Q: The target is a thioredoxin family protein from unclassified Candidatus Bathyarchaeota: MTDTYDIEELRRNSEPVSDYMSRVGGASSPFTRRLDEYALEKTAIQGLKRYVEDSVVIVFSAEWCPDCYRHVPVLSLISDATGLEVNVFGRLMRDAKNPKELWKIPPSPAEVKDFDVVRIPLIVVLNRDGAKIGEIVENPPEGQTLEEALRDILRKA

The starting design is an 84-residue minibinder: MARRYSRRERERLLREFMKFMEKQMREFRKMGMSEEEMRDLISTFLSELENSPDFEEALEAQKKMFRLMLENYYEYMEERRRRQ

Computed backbone of the complex, before any changes:
Amino acid sequence: MTDTYDIEELRRNSEPVSDYMSRVGGASSPFTRRLDEYALEKTAIQGLKRYVEDSVVIVFSAEWCPDCYRHVPVLSLISDATGLEVNVFGRLMRDAKNPKELWKIPPSPAEVKDFDVVRIPLIVVLNRDGAKIGEIVENPPEGQTLEEALRDILRKA
Amino acid sequence: MARRYSRRERERLLREFMKFMEKQMREFRKMGMSEEEMRDLISTFLSELENSPDFEEALEAQKKMFRLMLENYYEYMEERRRRQ
Repeated sequence: MTDTYDIEELRRNSEPVSDYMSRVGGASSPFTRRLDEYALEKTAIQGLKRYVEDSVVIVFSAEWCPDCYRHVPVLSLISDATGLEVNVFGRLMRDAKNPKELWKIPPSPAEVKDFDVVRIPLIVVLNRDGAKIGEIVENPPEGQTLEEALRDILRKA
Repeated sequence: MARRYSRRERERLLREFMKFMEKQMREFRKMGMSEEEMRDLISTFLSELENSPDFEEALEAQKKMFRLMLENYYEYMEERRRRQ
């Protein structure tokens, strides 16, 4: 089922990654610690800058998830460095006892169903028409930085 | 319409919440969650709570959310280990 997502509706129902980081950040926050410690791979960033105007990134994140602490701050750095639009659906809560409706517990966003979210963070790259052109589930491919994985997705589109 | 609590009532509710958090932490510590893991989860939760304009009115919901956060972390990490 290939769908075109309504980017304006997604923007309305999510928050820019900078706002997300402000909300979950703080002096003792693992999100802030990762933000402060991470250095972007510069070659990948230069490659990304060529493609960012035609893409929107949608992220599903939970504040209790270490993979989200690890990757979402990096997306914020990427967005700052390149202008890539990154919007976050946060506050995912699992009902681990209900695998058919894993994310039914509020405040999980309704969009988890539209994107068939299973593992997080789910990072979805949409083109400006709202078609999915790639995704990163949980972690970038082994041996790659997140910025390299995003560059590869955008370059192939 | 949101209820307003006196300063004394707000202090009591915060103490109640802190006791609840300590109880949950003791339970998960016995299950093997490290102090660093718990500290990271608590820090994120408290940052979000501090930035919420409605936290005082939603004390019971916040207790539930804190417990769910710990359960979600624990079960997710156990599932990850089983996949590897």

How does it sit?

A: Binder helix 2 lies along target Arg23, Ser28, Pro30 and Phe31. Helix 4 covers target Trp64, Pro66 and Met93, with salt bridges toward its end. All structures and outcomes here are computed, not measured.

Q: What do S43N, Y73H and R80K do in the first trial?

A: Predicted binding is far weaker. Originally, Ser43 hydrogen-bonds to the backbone of target Ser28, Tyr73 rests on target Trp64 and Pro66, and Arg80 pairs with target Asp67. The variant cannot be placed reliably, and no single substitution can be blamed.

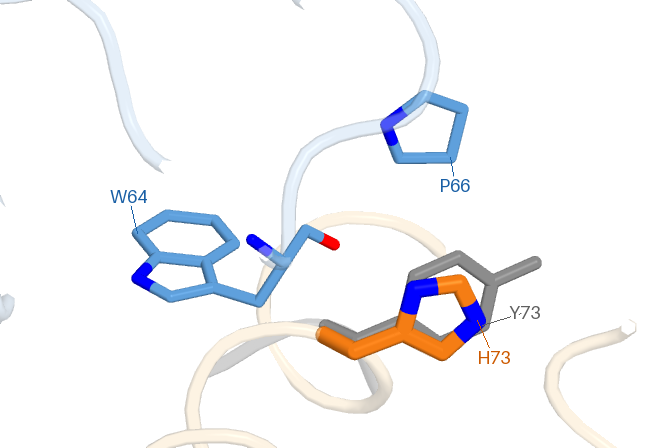
Y73H beside target Trp64 and Pro66, with the old side chain gray, the new orange and target residues blue. These views use one predicted model apiece and draw its polar contacts as dashes; the text counts only contacts that most of the models share.

Q: And M65F with Y76W?

A: The pair greatly underperforms the start in silico. Met65 ordinarily touches target Met93 and Pro107, while Tyr76 lies against target Trp64 and hydrogen-bonds to target Glu138 and the Ile120 backbone. Both replacements are bulkier, but without a dependable model the cause is unclear.

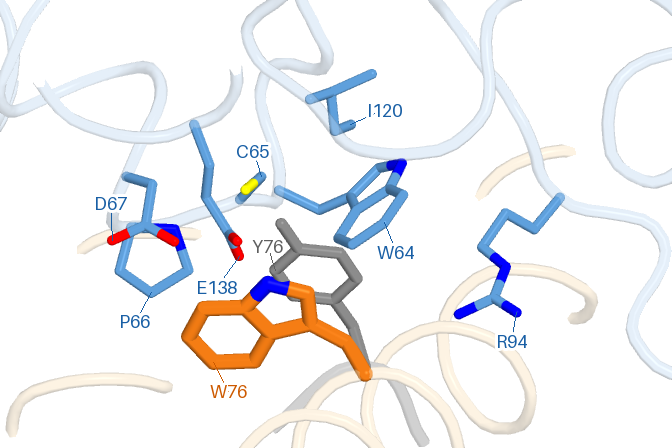
Y76W among target Trp64, Cys65, Ile120 and Glu138.

Q: What about M65F alone?

A: Predicted binding is weaker, so the start remains the running best. The ring keeps methionine's partners and adds target Trp64, so the contacts don't explain the decline.

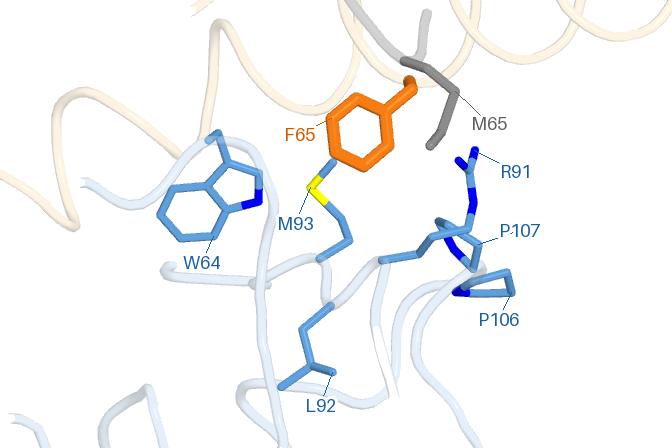
M65F near target Trp64, Met93 and Pro107.

Q: How does N72F fare?

A: It underperforms by a wide margin in silico, with no convincing placement. Asn72 sits against target Trp64 and hydrogen-bonds to the target's Arg94 backbone. A phenyl ring cannot make that bond and may not fit.

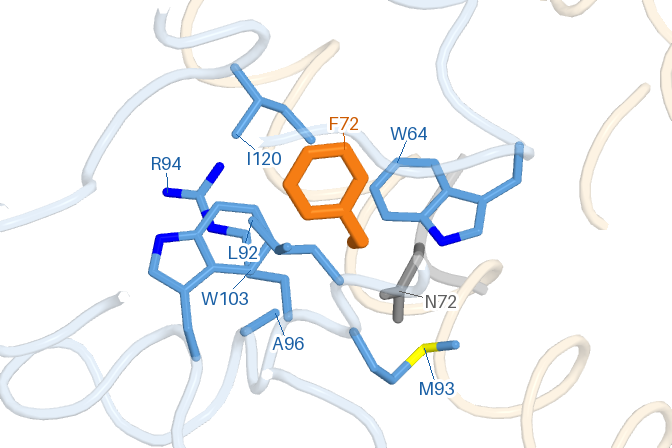
N72F with target Trp64, Met93 and Arg94.

Q: What happens with T44V and E75L?

A: Predicted binding is stronger, making this the running best. Val44 keeps threonine's contacts with target Phe31 and Glu63 and adds target Pro30. Leu75 touches target Ala96 as glutamate does. Swapping threonine's hydroxyl for a methyl plausibly suits the nonpolar patch, though either substitution could be responsible.

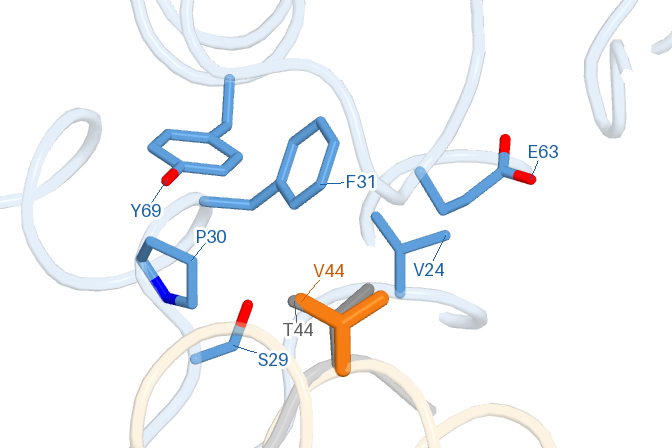
T44V beside target Pro30, Phe31 and Glu63.

Q: Building on that, what do E48W and R80K give?

A: Predicted binding is essentially unchanged, and neither is kept. Glu48 forms salt bridges with target Arg23 and Arg91, whereas Trp48 finds no lasting partner. Lys80 preserves the bridge to target Asp67. Relief of the repulsion between Glu48 and target Glu63 may offset the losses.

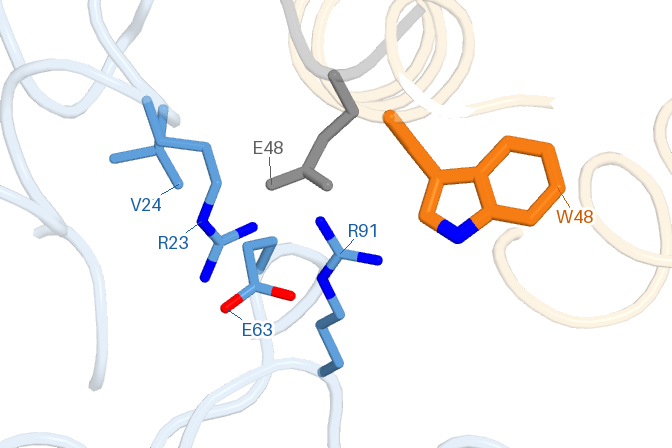
E48W near target Arg23, Glu63 and Arg91.

Q: And E48K, E71S and R80N together?

A: They heavily underperform the running best in silico, leaving no trustworthy structure. Lys48 would bring positive charge toward the target's arginines, and Asn80 cannot form a salt bridge with target Asp67. Either could matter, while Glu71 only grazes target Ala96 to begin with.

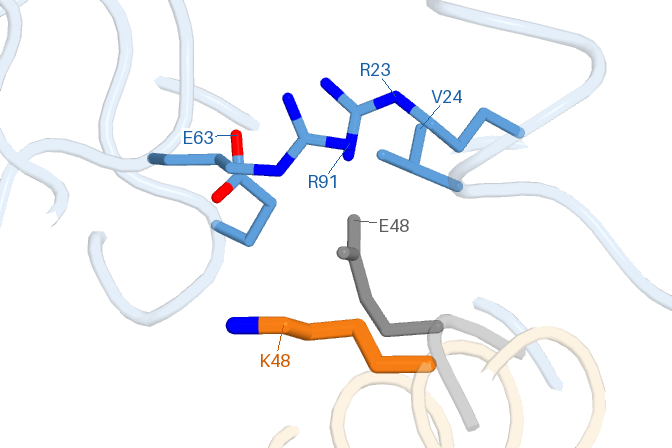
E48K with target Arg23, Glu63 and Arg91.

Q: What does R80Y do by itself?

A: Predicted binding is much weaker, and the binder's position becomes uncertain. Neutral tyrosine cannot replace arginine's charge pairing with target Asp67, which suggests that positive charge matters here.

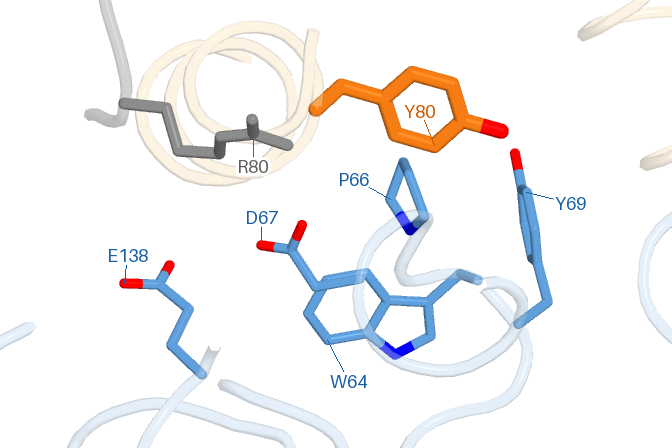
R80Y, overlaid on the earlier design's pose, near target Asp67 and Glu138.

Q: How does M65F behave with Val44 and Leu75 present?

A: It roughly ties the running best in silico and is set aside. The ring retains target Met93 and Pro107 and adds target Arg91, while binder Met77 loses target Pro66, perhaps an even trade.

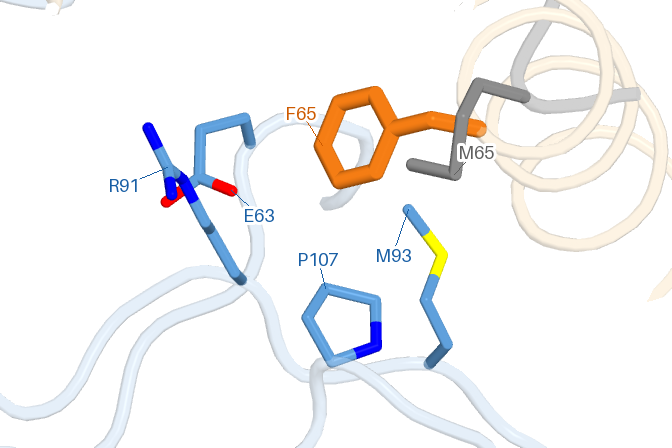
M65F beside target Arg91, Met93 and Pro107.

Q: What about L68V and Y76N?

A: Predicted binding is far weaker, with no credible complex. Leu68 normally meets target Met93 and Ile105, and Tyr76 covers target Trp64 and Cys65. Both replacements are smaller and probably give up nonpolar contact.

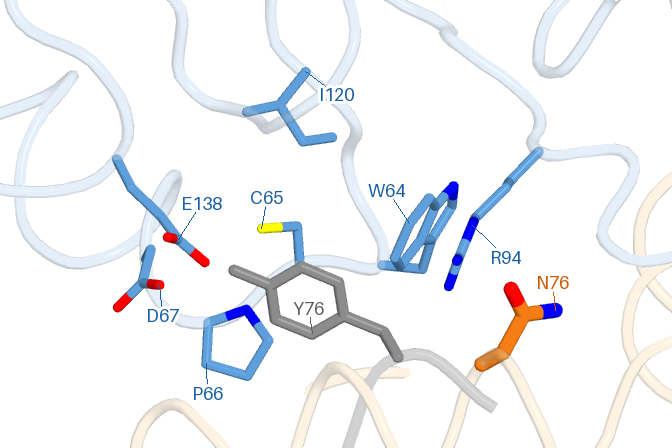
Y76N among target Trp64, Cys65, Asp67 and Glu138.

Q: And L41F with E48Q?

A: This pair underperforms in silico. Leu41 nestles against target Trp64, which Phe41 only brushes. Gln48 touches target Glu63 but forfeits the salt bridges to target Arg23 and Arg91. Binder Glu79 also loses its bridge to target Arg94, so both shape and charge may contribute.

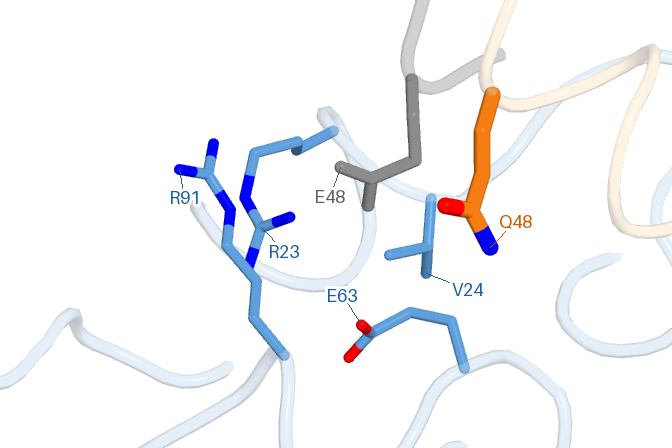
E48Q near target Arg23, Glu63 and Arg91.

Q: What comes of Y76W alone?

A: It outperforms the running best in silico and is carried forward. Tyrosine's hydrogen bonds to target Asp67, Glu138 and the Ile120 backbone disappear, and tryptophan lies against target Trp64 and Pro66 instead of Trp64 and Cys65. The broader ring apparently fits this nonpolar surface well enough to outweigh those bonds.

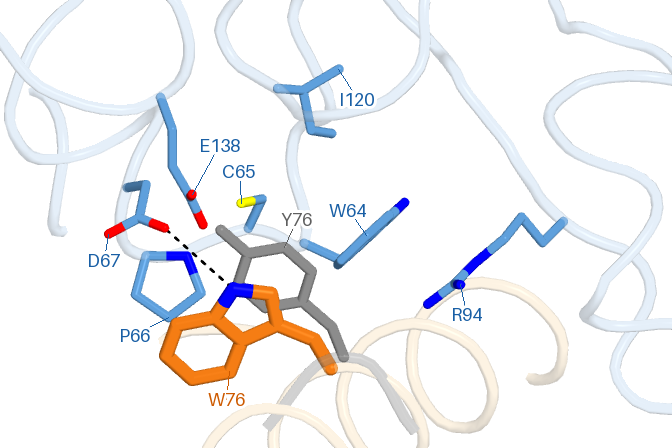
Y76W with target Trp64, Cys65 and Pro66.

Q: How about D40E and Y73M?

A: Predicted binding is much weaker, and no reliable arrangement emerges. Asp40 touches target Pro30 and pairs with target Arg33, while Tyr73 rests on target Pro66. Glutamate keeps the charge, so its extra length or the loss of tyrosine's ring may be responsible.

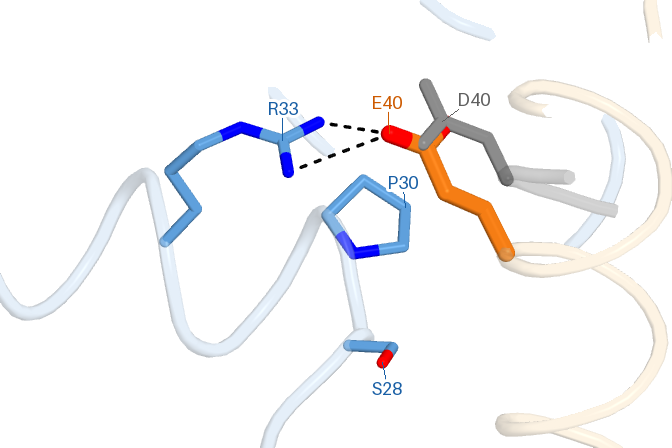
D40E beside target Ser28, Pro30 and Arg33.

Q: What do F17L, S43N and M65F do together?

A: They give stronger predicted binding and become the running best. Position 17, in helix 1, has no persistent target contact before or after. Asn43 keeps serine's hydrogen bond to the target's Ser28 backbone. Phe65 reaches target Arg91, Met93 and Pro107, where methionine by now meets only Pro107. That wider coverage may help, but M65F alone brings no gain in earlier trials, so credit stays with the combination.

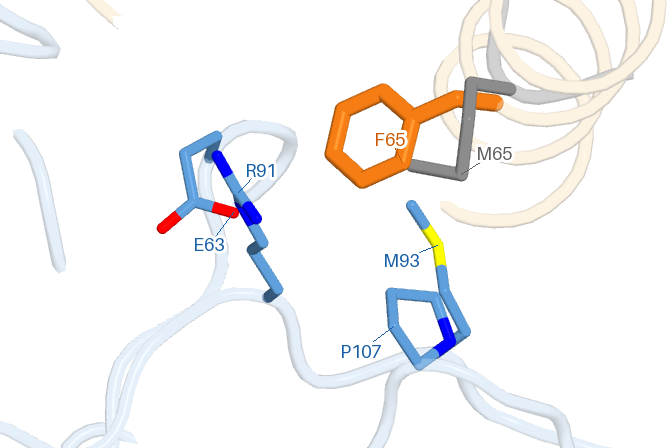
M65F among target Glu63, Arg91, Met93 and Pro107.

Q: And L68G with R80K?

A: The result is about level in silico, so neither is adopted. Gly68 gives up leucine's contact with target Ile105 and scarcely reaches target Met93. Lys80 keeps the bridge to target Asp67 and adds one to target Glu138, possibly compensating.

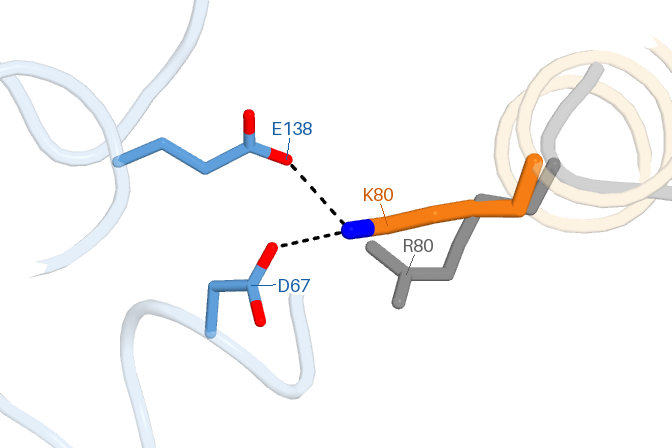
R80K near target Asp67 and Glu138.

Q: What follows from N43Y and M69Q?

A: The variant underperforms sharply in silico. Tyr43 still touches target Ser28 but loses the backbone hydrogen bond. Gln69 stays on target Trp64 and exchanges target Glu63 for Met93, putting a polar amide in nonpolar surroundings. Binder Ser47 also loses bonds to the target backbone at Arg23 and Gly26. Any of these could contribute.

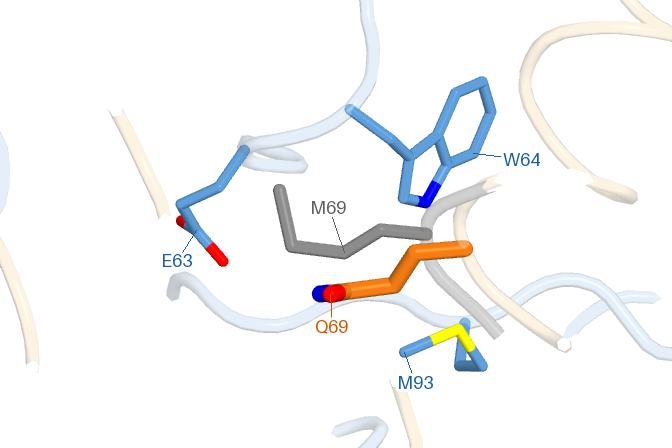
M69Q beside target Glu63, Trp64 and Met93.

Q: What about S47W, N72W and R80N?

A: Predicted binding is far weaker, with no dependable placement. Ser47 hydrogen-bonds to the target backbone at Arg23, Gly25 and Gly26, as Asn72 does at target Arg94. Tryptophans probably crowd these close approaches, and Asn80 removes the charge facing target Asp67, but the effects cannot be separated.

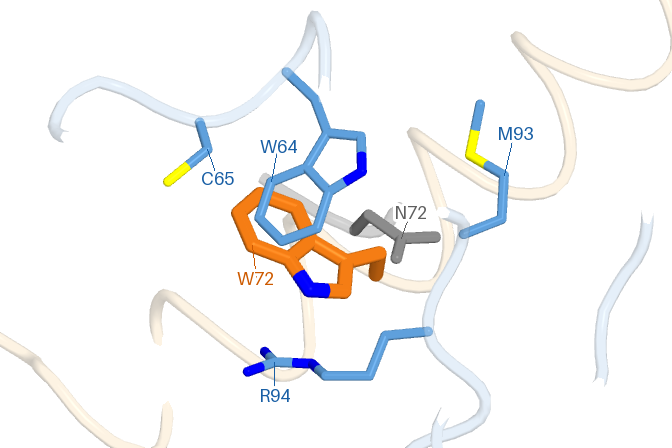
N72W with target Trp64, Met93 and Arg94.

Q: Which design is best overall?

A: The one carrying F17L, S43N, T44V, M65F, E75L and Y76W: MARRYSRRERERLLRELMKFMEKQMREFRKMGMSEEEMRDLINVFLSELENSPDFEEALEAQKKFFRLMLENYYLWMEERRRRQ

Its predicted binding is far stronger than the start's, and its interface is modelled with confidence. It includes M65F and Y76W, which together fare poorly in the starting design, so their value seems to depend on the surrounding sequence.

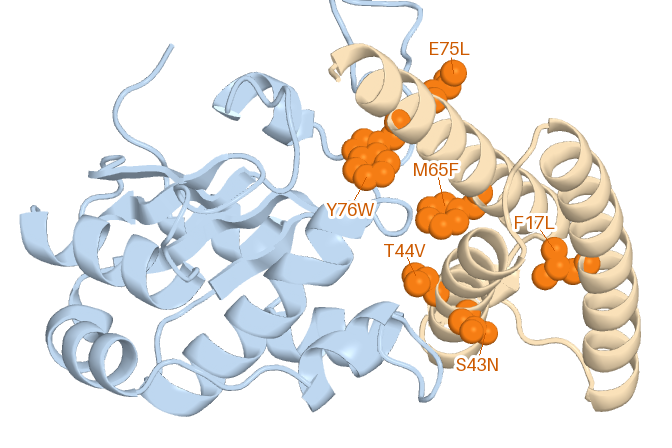
The whole final complex, with the target pale blue, the binder pale orange and side chains that differ from the start as orange spheres.

Q: So what does this target want from a binder?

A: The predictions favor nonpolar cover for target Trp64 and Pro66, supplied by binder Leu41, Met69, Tyr73 and Trp76, with Trp76 the only gain isolated by a single substitution. The favored design also sets Val44 against target Pro30 and Phe31, and Phe65 against target Met93 and Pro107.

Around that core, they favor small polar side chains at binder positions 43, 47 and 72 that bond to the target backbone. Charges are best matched, with binder Asp40, Glu48 and Glu79 facing target arginines, and arginine or lysine at 80 facing target Asp67.

They argue against an aromatic ring at binder position 72 or a neutral residue at 80. Less certainly, because these come only in combinations, they disfavor bulky rings at 41, 43 or 47, lysine at 48, and polar amides at 69 or 76.